Researcher: The surface our nanobody covers is a patch of strands, loops and a little helix on a DUF3107 family protein from the Terrabacteria group.

Target: MSKPVNVRVGMASAREMELKVDDGDKLATDFEKAVADGQPLLWITDSKGHRHGLVVSKVAFLEIENDEERTGIGFSPS

Starting nanobody, numbered sequentially: QVQLQESGGGLVQAGGSLRLSCTASGRTDSIEIVGWFRQAPGKDREFVAAIDWSSGGTDNAGSVKGRFTISRDNAKNTVYLQMNSLKPEDTAVYYCAAIDIDSDKIGNPFDYWGQGTQVTVSS

Here is the predicted structure of the unmutated complex.
């Protein structure tokens, strides 16, 4: 079983939500593409299989935590 | 504050086409996104497509990509779902839904829901 990563979603309203997802890099890529393409919604499936819809235009930030950050090792794509 | 009314459902043969309409009334200036969901018998309700009210940007579920097209006519406060190449698997109640411009929800951000319109695709 892959280890989920924590994601904080901050809305323009200052509301925040935390999710755990299986693939944080994919989420980041999907969000960047949604913004570039003018896609109105981004559906995120959390590690428990629940689907969450984000209104892309209202997302102020998307923070993806890496388990390696807690050990002092930065994120390092191979 | 926003009311949504679906129309255009009905019985159609496989391979056929149908266009659904969703007309908004009330505080329609507060609508940001309109979308379509569907629920087949014995299944969970699923996302079909959405359109940004102002920009016209769209999103479609993979299962209907290439066959369904969402569009809008803001002068008529109406969103359309053009459904082509229909399959029996598309049989469901189709719901129109909308996101308020002031919505700050995560999870299911849709604030307003229509009553649904039945689409039945026979083989």
């Amino acid at each position: 079983m892959s280890k989920p990563v924590n994601v904080r979603v901050g809305m323009a309203s200052a509301r925040e939500m935390e999710l755990k997802v299986d693939d944080g890099d994919k989420l980041a890529t999907d969000f960047e593409k949604a913004v570039a393409d003018g896609q109105p919604l981004l559906w995120i499936t959390d590690s428990k299989g629940h689907r969450h819809g984000l209104v892309v235009s209202k997302v102020a930030f998307l923070e993806i935590e890496n388990d390696e950050e807690r050990t002092g090792i930065g994120f390092s794509p191979s | 504050q926003v009311q949504l009314q679906e129309s255009g459902g009905g019985l159609v043969q496989a391979g056929g086409s149908l266009r659904l309409s969703c007309t908004a009334s009330g505080r329609t200036d507060s609508i940001e996104i309109v979308g379509w969901f569907r629920q087949a018998p014995g299944k969970d309700r699923e996302f079909v497509a959405a359109i940004d009210w102002s920009s016209g940007g769209t999103d479609n579920a993979g299962s209907v990509k290439g066959r369904f097209t969402i569009s809008r006519d803001n002068a008529k406060n109406t969103v359309y779902l053009q459904m082509n190449s229909l399959k029996p698997e598309d049989t469901a109640v189709y719901y129109c839904a909308a996101i308020d411009i002031d919505s700050d929800k995560i999870g299911n951000p849709f604030d307003y829901w229509g009553q649904g319109t039945q689409v039945t695709v026979s083989s």

What holds them together?

Modeller: Every structure and outcome here is a prediction, with no binding measurements behind it. The binder's Ile33, Phe37, Phe47, Ile99 and Phe110 cover a hydrophobic patch formed by the target's Pro40, Leu41, Trp43 and Val55. Its CDR3 hydrogen-bonds to target Gly53 and Lys58, while its Glu32 and Asp104 form salt bridges with target Lys58 and Arg15, respectively.

Researcher: The first round swaps in p.Asp52Phe in CDR2, with p.Ile99Tyr and p.Phe110Ala in CDR3. What happens?

Modeller: A predicted loss. Ile99 lay against target Val55 and Phe110 against Leu41, while Asp52 only grazed Pro40. The variant has no reliable placement, so I can't assign blame.

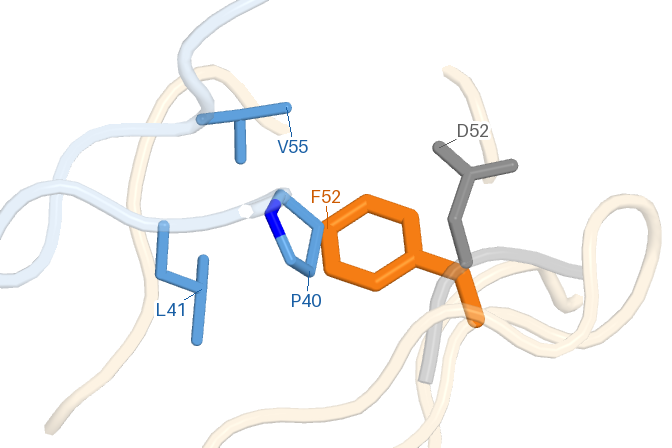
The p.Asp52Phe swap near target Pro40, Leu41 and Val55, with the old side chain gray, the new orange and target residues blue. Each close-up shows one of several predicted models, with close polar atoms joined by dashes; a bond that most other predictions lack is treated as absent in the text.

Researcher: And p.Ile33Trp, p.Asp59Val and p.Asp102Glu?

Modeller: That ranks far lower, again without a trustworthy pose. Ile33 in CDR1 fitted against target Pro40, Leu41 and Val55, where tryptophan may be too bulky. Asp59 touched target Gln39 and Pro40; Asp102 hardly reached Lys58.

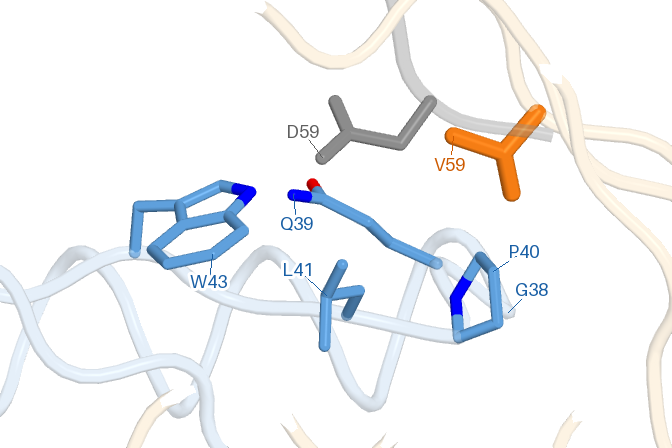
The p.Asp59Val swap beside target Gln39, Pro40 and Leu41.

Researcher: What about p.Ile33Phe, p.Asp52Tyr and p.Gly107Gln?

Modeller: They are expected to hurt badly, and the pose is uncertain. Rings may crowd target Pro40, and glutamine might disturb Gly107's backbone hydrogen bond with target Gly53.

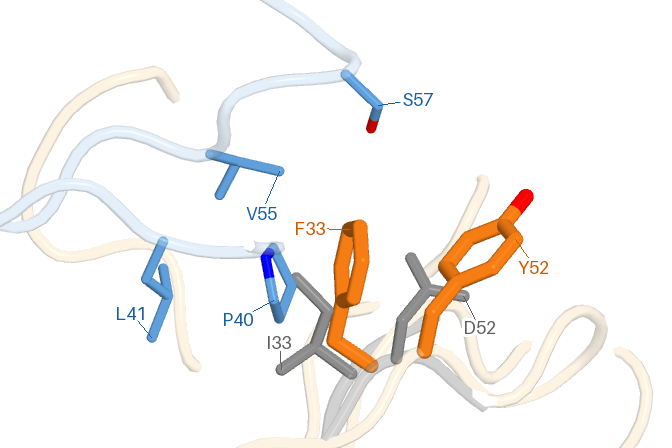
The p.Ile33Phe and p.Asp52Tyr swaps near target Pro40, Leu41 and Val55.

Researcher: Suppose CDR3 takes p.Ser103Phe and p.Ile106Leu.

Modeller: The ranking hardly moves. Position 103 trades a backbone hydrogen bond to target Lys58 for packing on Val55. Position 106 keeps target Met17 but exchanges Val9, Met11 and Leu54 for Leu19 and His52. These trades may cancel.

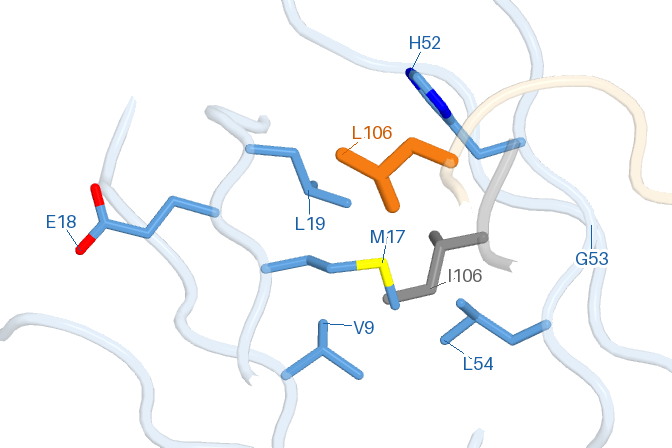
The p.Ile106Leu swap among target Met17, Leu19, His52 and Leu54.

Researcher: How do p.Asp102Asn and p.Asp104Glu fare?

Modeller: They are computed to be roughly neutral. Glu104 gives up the salt bridge to target Arg15 but hydrogen-bonds to Ser13 and Arg15, perhaps compensating. Position 102 stays peripheral.

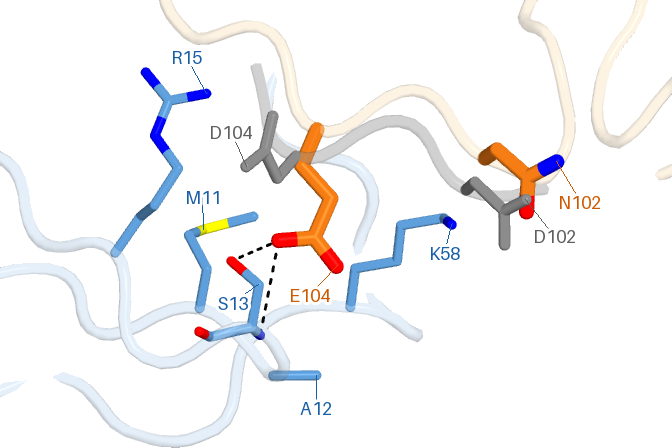
The p.Asp104Glu and p.Asp102Asn swaps with target Ser13, Arg15 and Lys58.

Researcher: And p.Thr58Tyr with p.Asp104His?

Modeller: No appreciable change is predicted. His104 still rests on target Ser13 and Arg15 without the salt bridge, so that bridge looks dispensable. Binder position 58 merely skims the target's Gly38–Pro40 loop either way. The starting design remains the parent sequence.

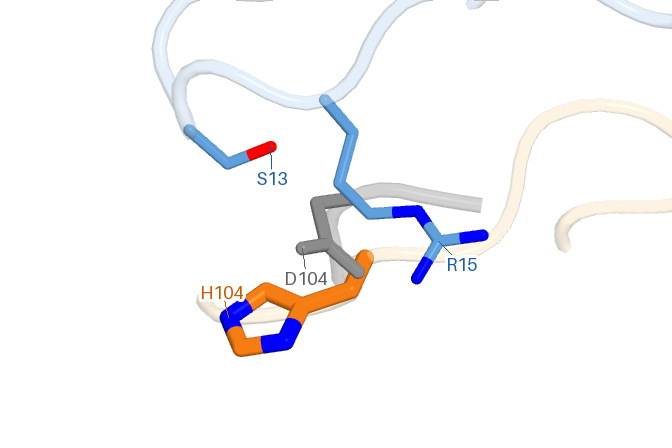
The p.Asp104His swap beside target Ser13 and Arg15.

Researcher: What does p.Ile33Val do alongside p.Ile106Leu?

Modeller: The pair ranks higher and becomes the parent sequence. The smaller Val33 keeps only target Pro40. Leu106 again shifts toward target Leu19 and His52, and Gly107 gains a backbone hydrogen bond to His52. That also happened in the neutral fourth round, so leucine alone can't be credited.

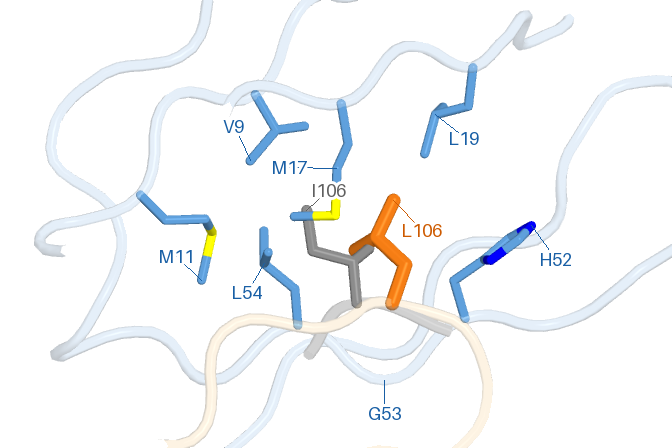
The p.Ile106Leu swap with target Met17, Leu19 and His52.

Researcher: From there, p.Asp52Asn and p.Leu106Gly?

Modeller: They are computed to be unfavorable. Glycine has no side chain to replace leucine's packing on target Met17, Leu19 and His52, which is the likelier cost. Asn52 only brushes target Pro40 and Ser57.

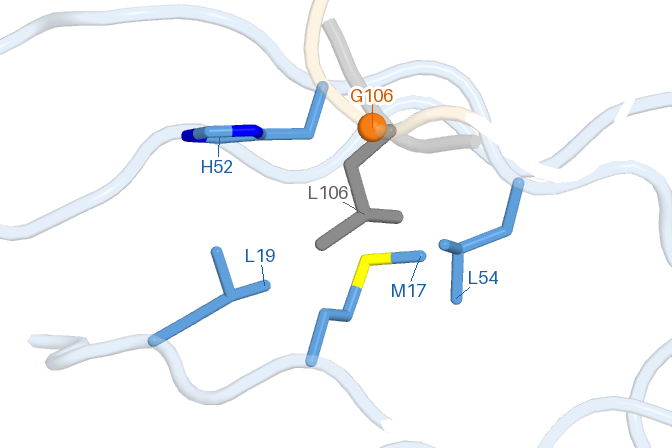
The p.Leu106Gly swap near target Met17, Leu19 and His52.

Researcher: Consider p.Val33Ile, p.Asp59Asn and p.Pro109Asn.

Modeller: This round ranks lower. Ile33 regains target Val55, and Asn59 hydrogen-bonds to the backbone of target Leu41. However, Asn109 loses proline's packing on target Gly53 and Val55, and Gly107's bond to His52 disappears. Proline's rigid ring may help brace CDR3.

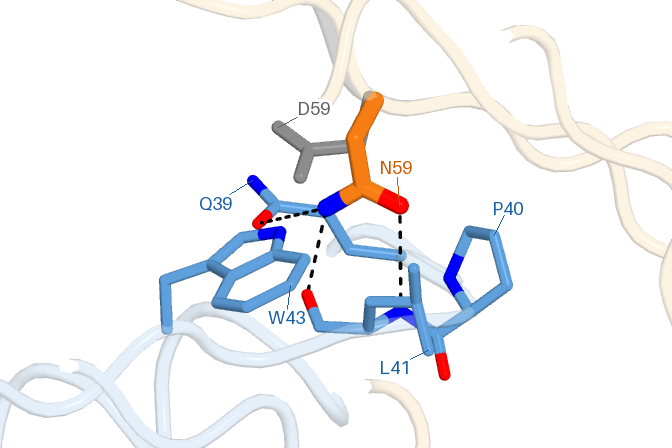
The p.Asp59Asn swap beside target Gln39, Pro40 and Leu41.

Researcher: What of p.Asp52Gly with p.Asn108Asp?

Modeller: I'd expect them to hurt. Neither position makes firm contact before or after, so any effect is probably indirect. Asp59 slips off target Pro40, and Gly107 loses its bond to target His52.

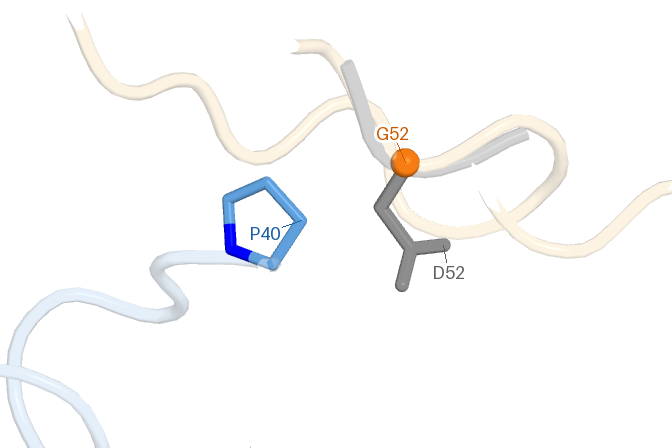
The p.Asp52Gly swap near target Pro40.

Researcher: And p.Asp52Gly with p.Asp59Leu and p.Ser103Phe?

Modeller: A predicted gain, and all three carry forward. Position 59 moves from target Pro40 to Leu41, a hydrophobic partner that plausibly suits leucine better than a charged aspartate. Gly52 stays marginal and Phe103 finds no lasting contact, though no swap is isolated.

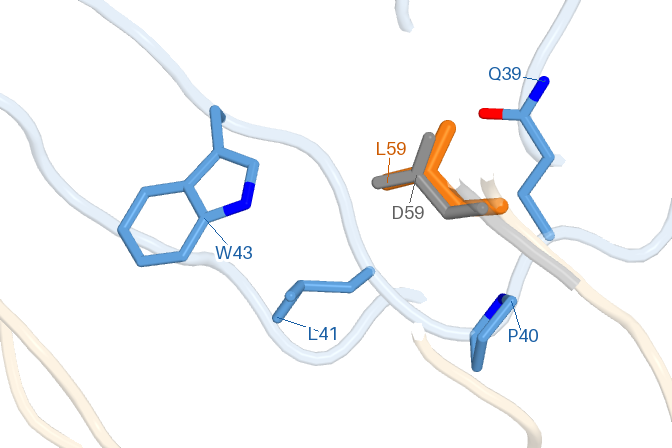
The p.Asp59Leu swap with target Pro40, Leu41 and Trp43.

Researcher: How about p.Gly52Ala and p.Asp104Thr?

Modeller: These rank below the parent sequence. Thr104 settles on target Met11, which aspartate only grazed, and Ala52 adds little. Meanwhile Ile101 loses its backbone hydrogen bond to target Lys58 and Leu106 leaves Leu19, suggesting a less well-seated CDR3.

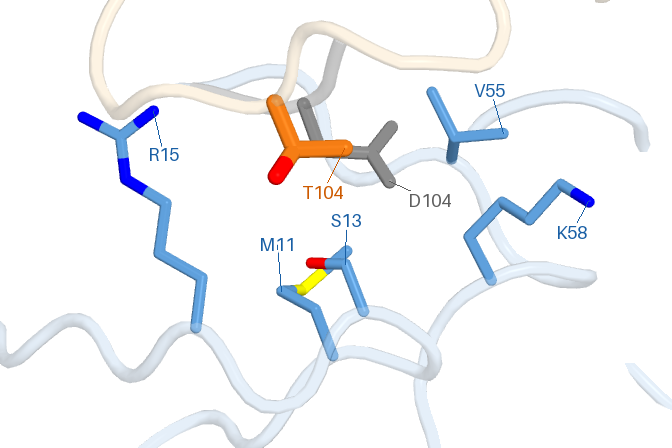
The p.Asp104Thr swap near target Met11, Arg15 and Lys58.

Researcher: Take p.Ser30Arg in CDR1 with p.Asn108Asp.

Modeller: They are expected to help, and both join the parent sequence. Neither new residue holds on to the target, so direct contacts don't explain it. Elsewhere, Val33 picks up target Val55 and Phe103 reaches Lys58.

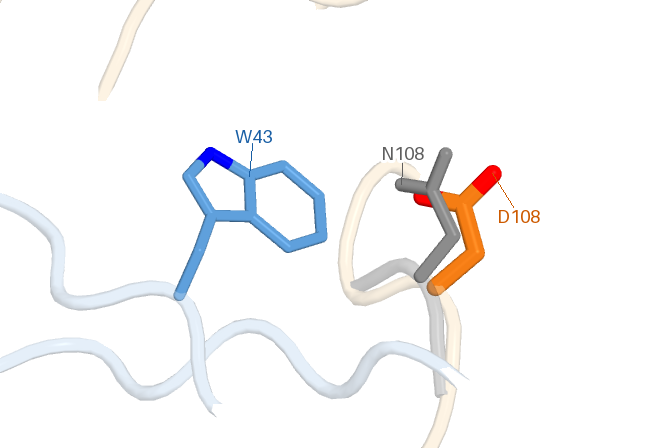
The p.Asn108Asp swap near target Trp43.

Researcher: What comes of p.Thr58Val, p.Phe103Trp and p.Leu106Arg?

Modeller: The trio is computed to be favorable and is kept. Phe103 by now lies on target Met11, Leu54, Val55 and Lys58; the larger tryptophan adds Met17 and Val59, apparently filling this mostly nonpolar site better. Arg106 drops target Leu19, keeps Met17 and His52, and hydrogen-bonds to Glu18's backbone. Val58 stays at the rim. Either CDR3 swap could account for the gain.

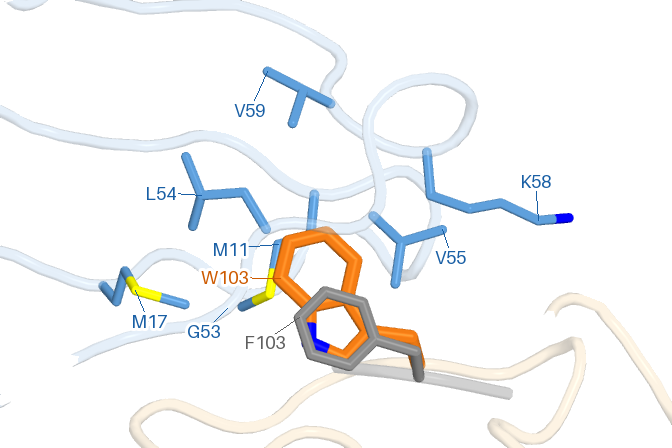
The p.Phe103Trp swap among target Met11, Met17, Leu54, Val55 and Val59.

Researcher: And p.Trp103Ser, p.Arg106Leu and p.Gly107Ser?

Modeller: A large predicted loss. Ser103 keeps none of tryptophan's packing. Leu106 gives up the bond to target Glu18, though it covers Met11, Met17 and Leu54 and takes over the backbone pairing with Gly53. Ser107 bonds only to target His52. Losing the ring probably matters, but it isn't tested alone.

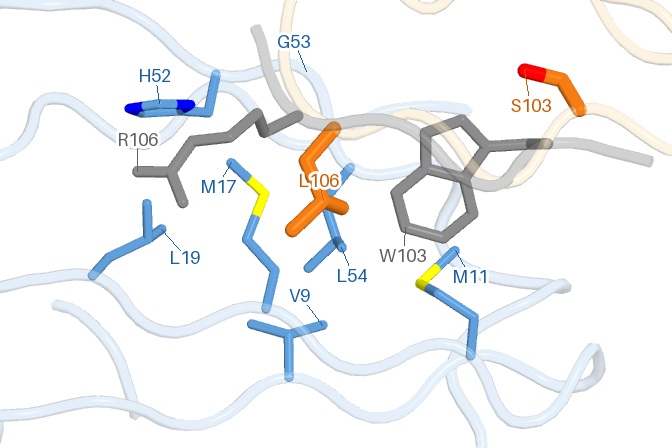
The p.Arg106Leu and p.Trp103Ser swaps near target Met11, Met17 and Leu54.

Researcher: What about p.Trp103Leu, p.Gly107His and p.Pro109Thr?

Modeller: The design ranks much lower. Leu103, although hydrophobic, makes no stable contact. His107 loses glycine's backbone bonds to target His52 and Gly53, and Thr109 loses proline's packing on Trp43 and Gly53. The loop seems to loosen broadly, as its bonds to target Lys58 and Glu18 also go.

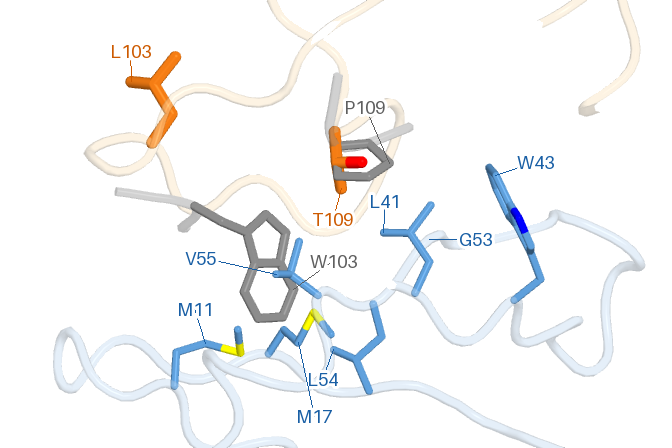
The p.Trp103Leu and p.Pro109Thr swaps with target Met11, Trp43, Gly53 and Val55.

Researcher: Which design comes out best overall?

Modeller: The one from round fourteen, which ranks far above the start and has a confidently predicted interface. It carries p.Ser30Arg, p.Ile33Val, p.Asp52Gly, p.Thr58Val, p.Asp59Leu, p.Ser103Trp, p.Ile106Arg and p.Asn108Asp.

Its sequence: QVQLQESGGGLVQAGGSLRLSCTASGRTDRIEVVGWFRQAPGKDREFVAAIGWSSGGVLNAGSVKGRFTISRDNAKNTVYLQMNSLKPEDTAVYYCAAIDIDWDKRGDPFDYWGQGTQVTVSS

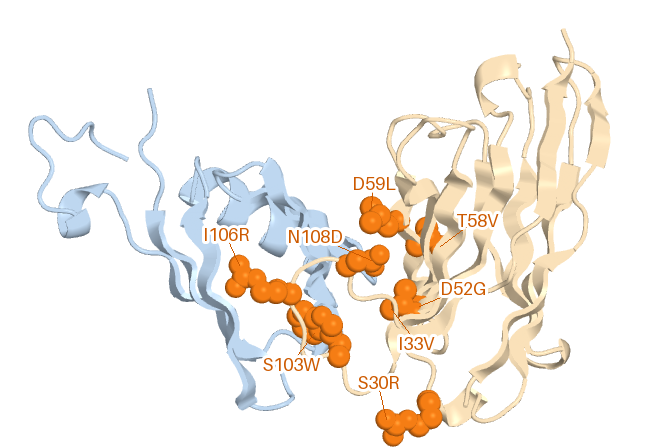
The final complex, with the target pale blue, the binder pale orange and side chains that differ from the start as orange spheres.

Researcher: So what does this target want from a binder?

Modeller: The predictions favor hydrophobic cover for the target's Pro40, Leu41, Trp43 and Val55, supplied by the binder's Val33, Phe37, Phe47, Leu59, Ile99 and Phe110. In CDR3 they favor a large aromatic at 103, a substantial side chain such as arginine or leucine at 106, glycine at 107 for backbone bonding to target His52 and Gly53, and proline at 109. Binder Glu32 and Ile101 hold target Lys58, while the salt bridge from 104 appears optional.

They disfavor rings at binder positions 33 and 52, glycine at 106, shrinking Trp103 and replacing Gly107 or Pro109. Since swaps always come in groups, each of these preferences is an inference.